Engineer: Which surface of the target does the binder cover?

Analyst: The target is a bacterial Fe2OG dioxygenase domain-containing protein, and the binder, a nanobody, covers a patch of loops and neighbouring strands rich in aromatic residues and arginines. The structures are computed, and each substitution's effect is inferred from how a predicted interface is rated, so nothing here is measured.

Engineer: Here are the sequences, numbered sequentially along each chain rather than by an antibody scheme.

Target: MKEIVHYSDNTIVIKKLLEDIVCDSLIRESEAVGFDDAPITTSSGPVMRQDIRNNTRVIIDRADMADQMWRLCRDYMFDEFKGRIAIGLNERFRFYRYDKGEQFDWHHDGYYERDNGERSQFTLMFYLNDDYIGGTTDFGEFSITPEKGDALLFWHHQIHRGSPVISGTKYVIRTDVMYSNRT

Starting nanobody: QVQLQESGGGLVQAGGSLRLSCAVSGSIANIEFMGWYRQAPGKQREFVASIMTDGGQLYRDSVKGRFTISRDNAKNTVYLQMNSLKPEDTAVYYCNAFAEEKDPDYDPDNYWGQGTQVTVSS

The predicted pose of the binder on its target:
């Protein structure tokens, strides 16, 4: 069992979930695909808001990776939450890169719902490096500075931000924990 | 188009009170969270308080017991009652509203007001 750090009822860090070589491989894969500017969602569709977020993103759909990462993390999940049972990960992985001065200001996360009614409820972040300064993951009452290989699990509704990176480059991946239909 | 309008800022002596209001107007279908943030000169914007549609509240530790957030869902308006004000509460206060989105390819919409100045003199 990996060490778990509890920050709140719905927010935990799983220490060293990923090995260093896996983190390095994922950074290389994301750079090979190439990062682009990331919009925000509005009622009129996606809009670029550099004052809210100016980090970059690449989206990679990998069902095999979702299965592999699920096997590593499933024992740490909140198994039942709001009448639904945890069943796996969203196959859509969002890779984020924060260069010096880049951030993602205070927000809540959106959720994913499949056509069959399966819905995500938790964000799962993988931190691929820690050789940067700044770039904390801040919540309303606490801040987290994960180390390379750590995973952060939190309820989508948790207010949070990626604080500005002061030096270096921060690499993180977001996916979602998928939950069954309500019981 | 969505607009957030803060009001109620001003100059007050330490120990005094102010009440901030923020009204949301325009086409916004699904505001799940409203809240207050603040930014002092030379500092990063920091969280102050938030309130969910169901009445759930969250506060920054340094304001607990002094500040109270409340919400009128029918008017899409959030209020911040600030009591026992201290010089360190001096900042521009920003209203914020979040709409929950079910498409994970897009992050939730994040609406900000222009800010209202609160100045607490010793």

With this nanobody as the baseline, what do Y106->I and N110->W do together in CDR3?

Analyst: They are expected to reduce affinity. In the baseline, binder Y106 rests against target P46, and binder N110 hydrogen-bonds to the backbone of target W106. The mutant has no reliable pose, and neither substitution can be singled out.

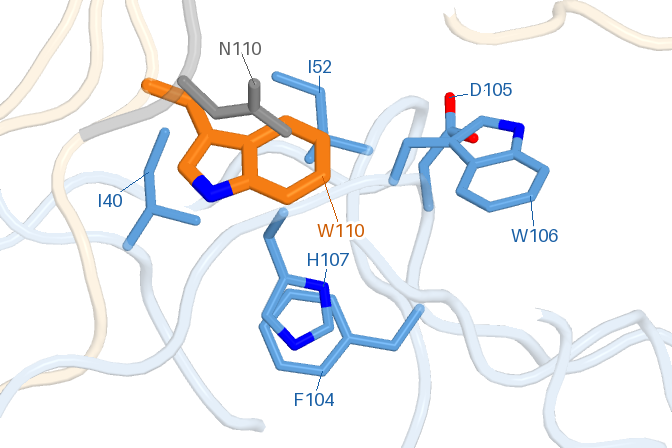
N110->W is shown near target I52, W106 and H107, with the old side chain gray, the new one orange and target residues blue. In every panel, a dashed line is a polar contact in that particular model; only those that persist from model to model count as bonds in the text.

Engineer: What about P108->S, also in CDR3?

Analyst: Predicted affinity is about the same, so the baseline stays. The proline lies against target H108 and D109, whereas serine makes a backbone hydrogen bond with target T41. Binder D107 loses its own bond to T41, so the changes may cancel.

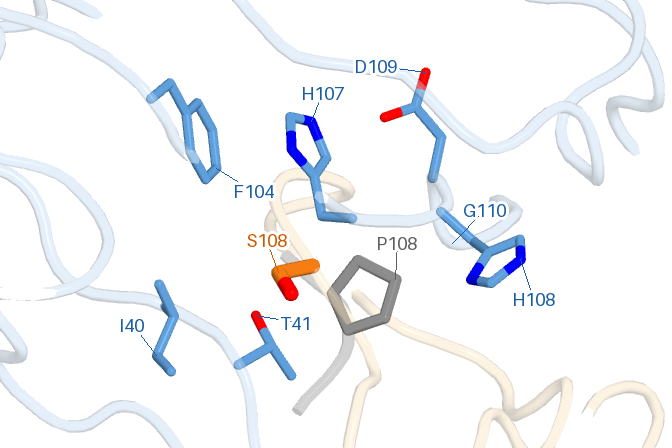
P108->S is shown with target T41, H108 and D109.

Engineer: And Y106->G?

Analyst: The predicted effect is positive, and this mutant becomes the baseline. The tyrosine's contact with target P46 goes, but the glycine backbone hydrogen-bonds to target R174. Lacking a side chain, glycine probably lets the loop bend closer to that arginine.

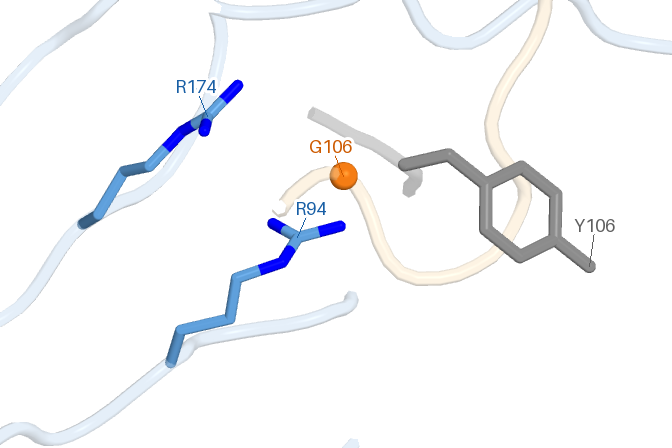
Y106->G is shown with target R94 and R174, the old binder laid onto the new pose.

Engineer: How does K102->R in CDR3 fare?

Analyst: It is expected to reduce affinity and is dropped. The lysine touches target Y111 and forms a salt bridge with target E113. Arginine keeps the charge, yet its complex is too uncertain to show what changes.

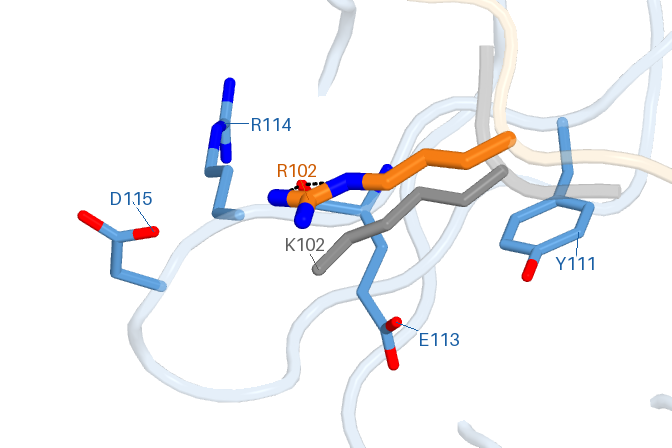
K102->R is shown with target Y111, E113, R114 and D115.

Engineer: What happens with D103->G next door?

Analyst: The predicted effect is strongly negative. Binder D103 hydrogen-bonds to target T41 and pairs its backbone with that of target Y111, bridging two loops. No dependable pose emerges with glycine, which may remove an anchor and loosen CDR3.

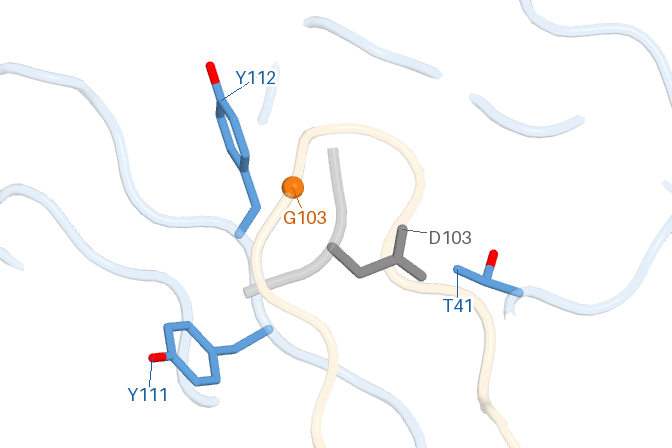
D103->G is shown with target T41, Y111 and Y112.

Engineer: And K102->P?

Analyst: This one is expected to enhance affinity, and it joins the baseline. Proline keeps the contact with target Y111 and gives up the salt bridge to target E113. Together with the arginine result, that suggests shape matters more than charge here, with the ring perhaps steadying the loop.

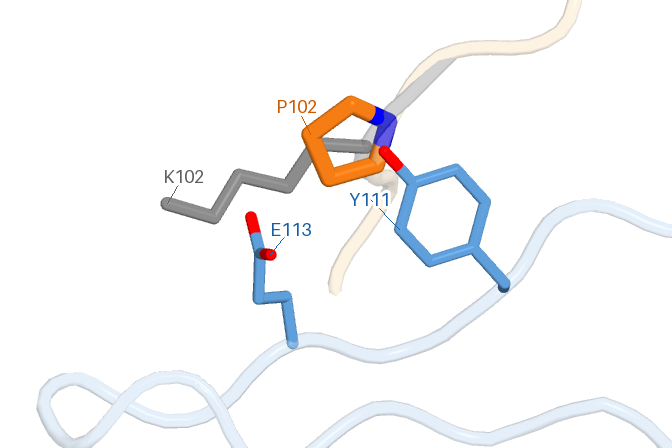
K102->P is shown with target Y111 and E113.

Engineer: What does D107->P do in CDR3?

Analyst: Expected affinity falls sharply. The aspartate forms salt bridges with target R53 and R57 and a hydrogen bond with target Y96. Proline keeps the contacts with target T41 and F104 but loses those three, and binder D105 loses its salt bridge to target R92. The arginines probably need an acidic partner.

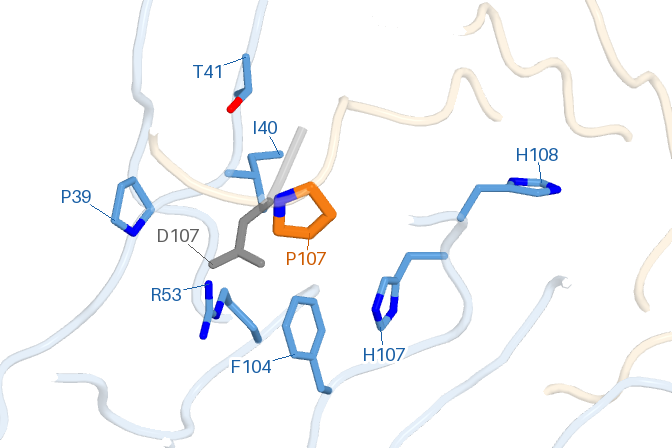
D107->P is shown with target T41, R53, F104 and H107.

Engineer: How about P104->D in the same loop?

Analyst: Its predicted effect is negative. The proline lies against target Y112 and bonds through its backbone to target R92, while aspartate contacts target T41, P46 and R94. Binder D103 gains salt bridges, but binder D105 and G106 lose backbone bonds to target R94 and R174. The rearranged loop seems to cost more than it gains.

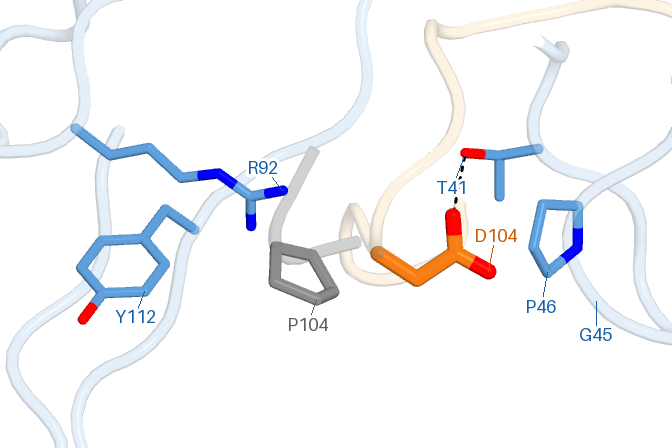
P104->D is shown with target T41, P46, R92 and Y112.

Engineer: And D109->I, further along CDR3?

Analyst: The predicted effect is neutral, and it is not kept. The aspartate touches target I40 and T42 and shares a backbone bond with target T41, while isoleucine simply leans on T41. The charge looks dispensable.

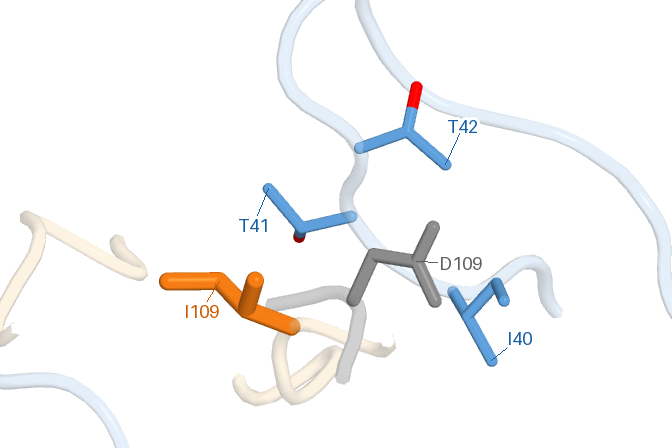
D109->I is shown with target I40, T41 and T42.

Engineer: What about F98->L, near the start of CDR3?

Analyst: It is expected to reduce affinity greatly. The phenylalanine sits against target H108, and leucine yields no trustworthy pose. A broad aromatic ring may support that histidine in a way the smaller, branched side chain cannot.

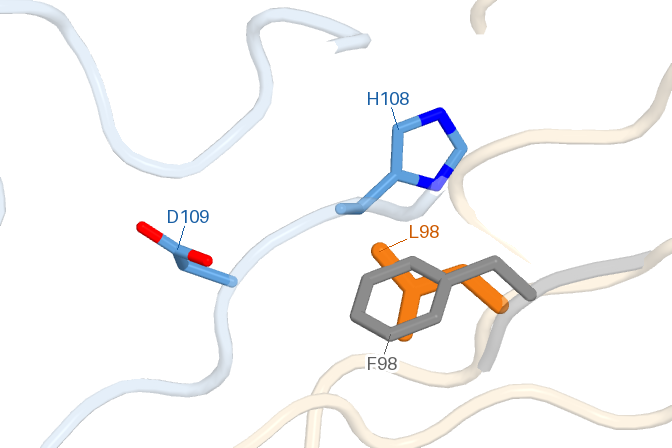
F98->L is shown with target H108 and D109.

Engineer: Suppose D109->I is combined with N110->Q?

Analyst: The predicted effect of the pair is negative. Isoleucine lies along target T41 to S43, and binder position 110 moves from target H107 to I40 and T41. Elsewhere, binder F47, L58 and K64 lose contact with target G140 and E141. Since D109->I alone is neutral, the longer glutamine is the likely cause, at least in this pairing.

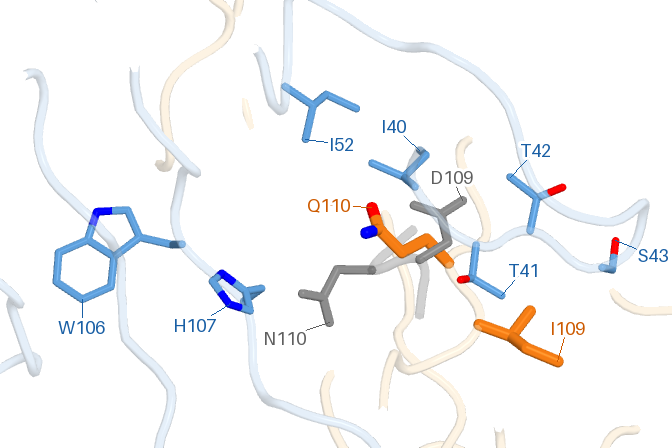
D109->I and N110->Q are shown with target I40, T41, T42, S43 and H107.

Engineer: And D107->Y?

Analyst: A large drop in affinity is predicted, with no credible pose. Tyrosine is bulky and, like proline, cannot replace the aspartate's salt bridges to target R53 and R57.

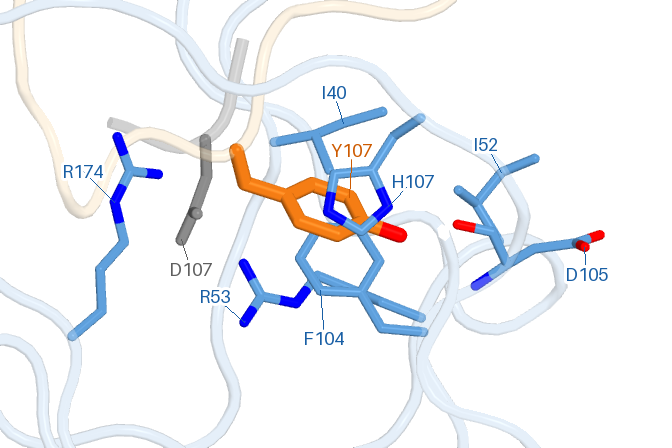
D107->Y is shown with target R53, F104 and R174, the mutant laid onto the earlier design's pose.

Engineer: What does F33->I do in CDR1?

Analyst: It is expected to enhance affinity and is carried forward. Both side chains touch target H108 and H157, but binder R45 now rests against target W106, and binder M52 against target W155. The smaller hydrophobic residue may let the nanobody settle closer.

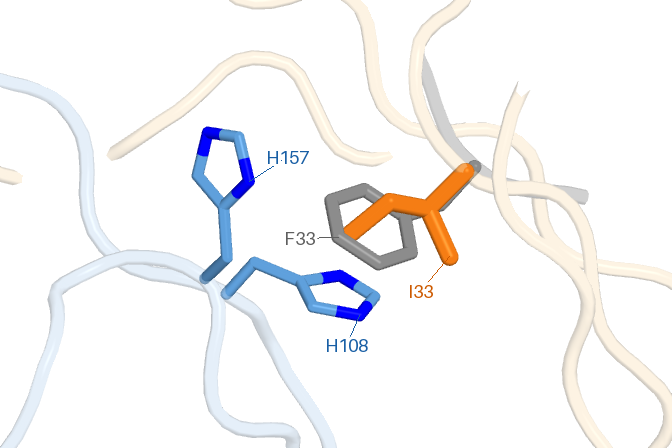
F33->I is shown with target H108 and H157.

Engineer: How do E100->D and D105->N fare together in CDR3?

Analyst: The predicted effect is positive, so both enter the baseline. The shorter acid at binder position 100 still touches target Y111 and hydrogen-bonds to target H157. Binder N105 keeps the contacts with target I59 and R94, and trades the salt bridge to target R92 for a hydrogen bond. Binder G106 and P108 gain backbone bonds with target G110 and T41, while binder P104 and D107 lose some contacts. The loop may fit better overall, but neither substitution can be credited alone.

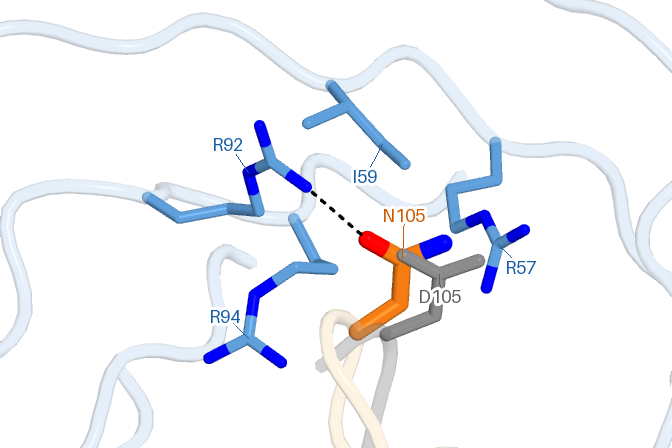
D105->N is shown with target R57, I59, R92 and R94.

Engineer: And P104->F?

Analyst: That is expected to reduce affinity. The proline now only grazes target R92 and Y112. Phenylalanine makes a backbone bond to R92, but binder N105 loses target I59 and R94, and binder G106 loses target G110. As with aspartate, the neighbours suffer, suggesting that proline's role is to shape the loop.

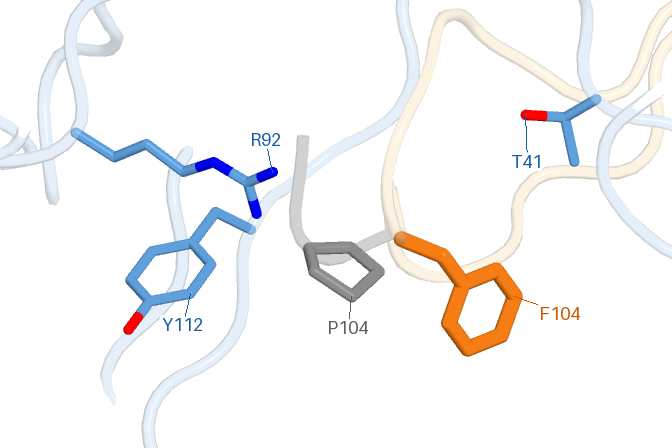
P104->F is shown with target T41, R92 and Y112.

Engineer: What about S27->N in CDR1?

Analyst: Expected affinity is essentially unchanged, and the baseline stands. Serine only brushes target S43 and asparagine makes no lasting contact, as fits a position at the interface's edge.

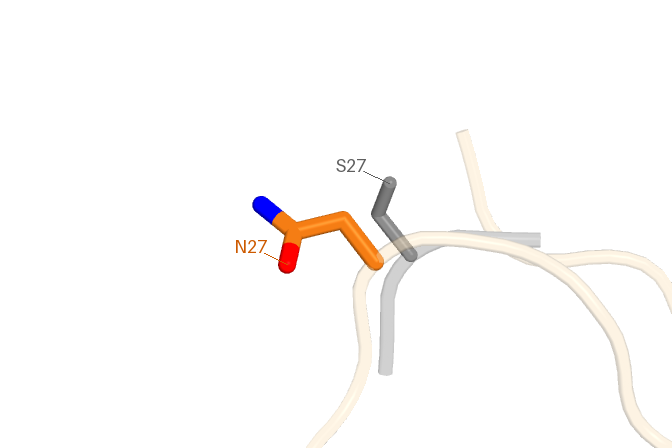
S27->N is shown with no target residue close enough to draw.

Engineer: And D107->I with D109->E?

Analyst: The predicted effect is strongly negative. Isoleucine keeps a backbone bond to target T41 but loses the salt bridges to target R53 and R57, while binder position 109 shifts from target T41 to T42. The two substitutions are not separated, though losing binder D107 fits the proline and tyrosine results.

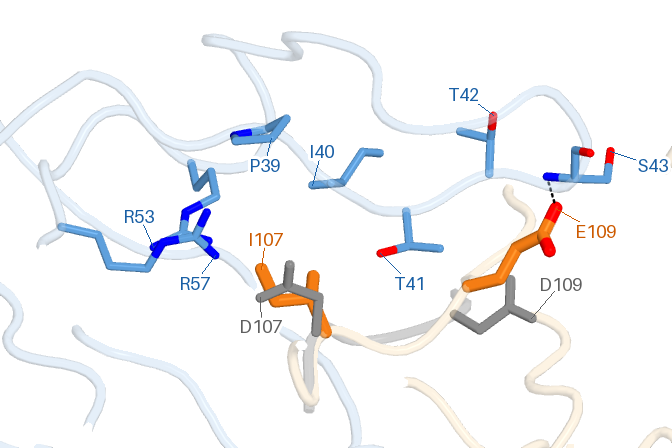
D107->I and D109->E are shown with target T41, T42, R53 and R57.

Engineer: Which design comes out best overall?

Analyst: The one carrying F33->I, E100->D, K102->P, D105->N and Y106->G. Its predicted affinity is far better than the starting nanobody's, and its interface is modelled with confidence.

Final nanobody: QVQLQESGGGLVQAGGSLRLSCAVSGSIANIEIMGWYRQAPGKQREFVASIMTDGGQLYRDSVKGRFTISRDNAKNTVYLQMNSLKPEDTAVYYCNAFADEPDPNGDPDNYWGQGTQVTVSS

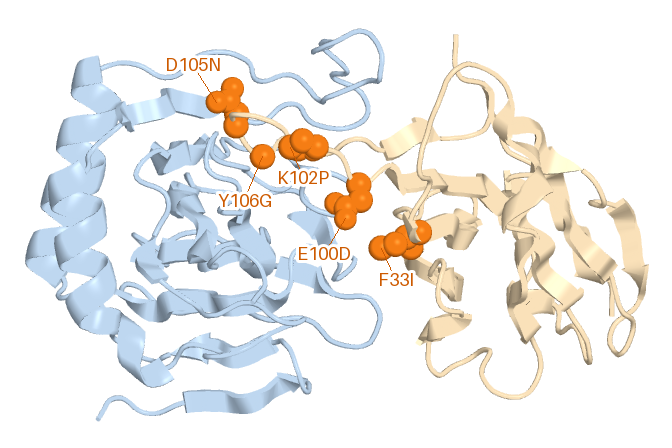
The whole final complex is shown with the target pale blue, the binder pale orange and the side chains that differ from the start as orange spheres.

Engineer: So what does this target want from a binder?

Analyst: The predictions favor a precisely shaped CDR3, with binder D107 facing target R53 and R57, binder D103 bridging target T41 and Y111, and aromatic binder F98 against target H108. They favor prolines at binder positions 102 and 104, glycine at 106 near target R174, and isoleucine at 33 against target H108 and H157. Binder D100 and N105, favored as a pair, hydrogen-bond to target H157 and R92. Framework residues Y37, F47 and W112 of the binder cover target W106, though no substitution tests them.

Binder positions 27, 108 and 109 tolerate the single substitutions tried. The predictions argue against removing the acids at binder positions 103 and 107, swapping the ring at 98 for leucine, placing arginine at 102 or replacing the proline at 104, and probably against enlarging the asparagine at 110.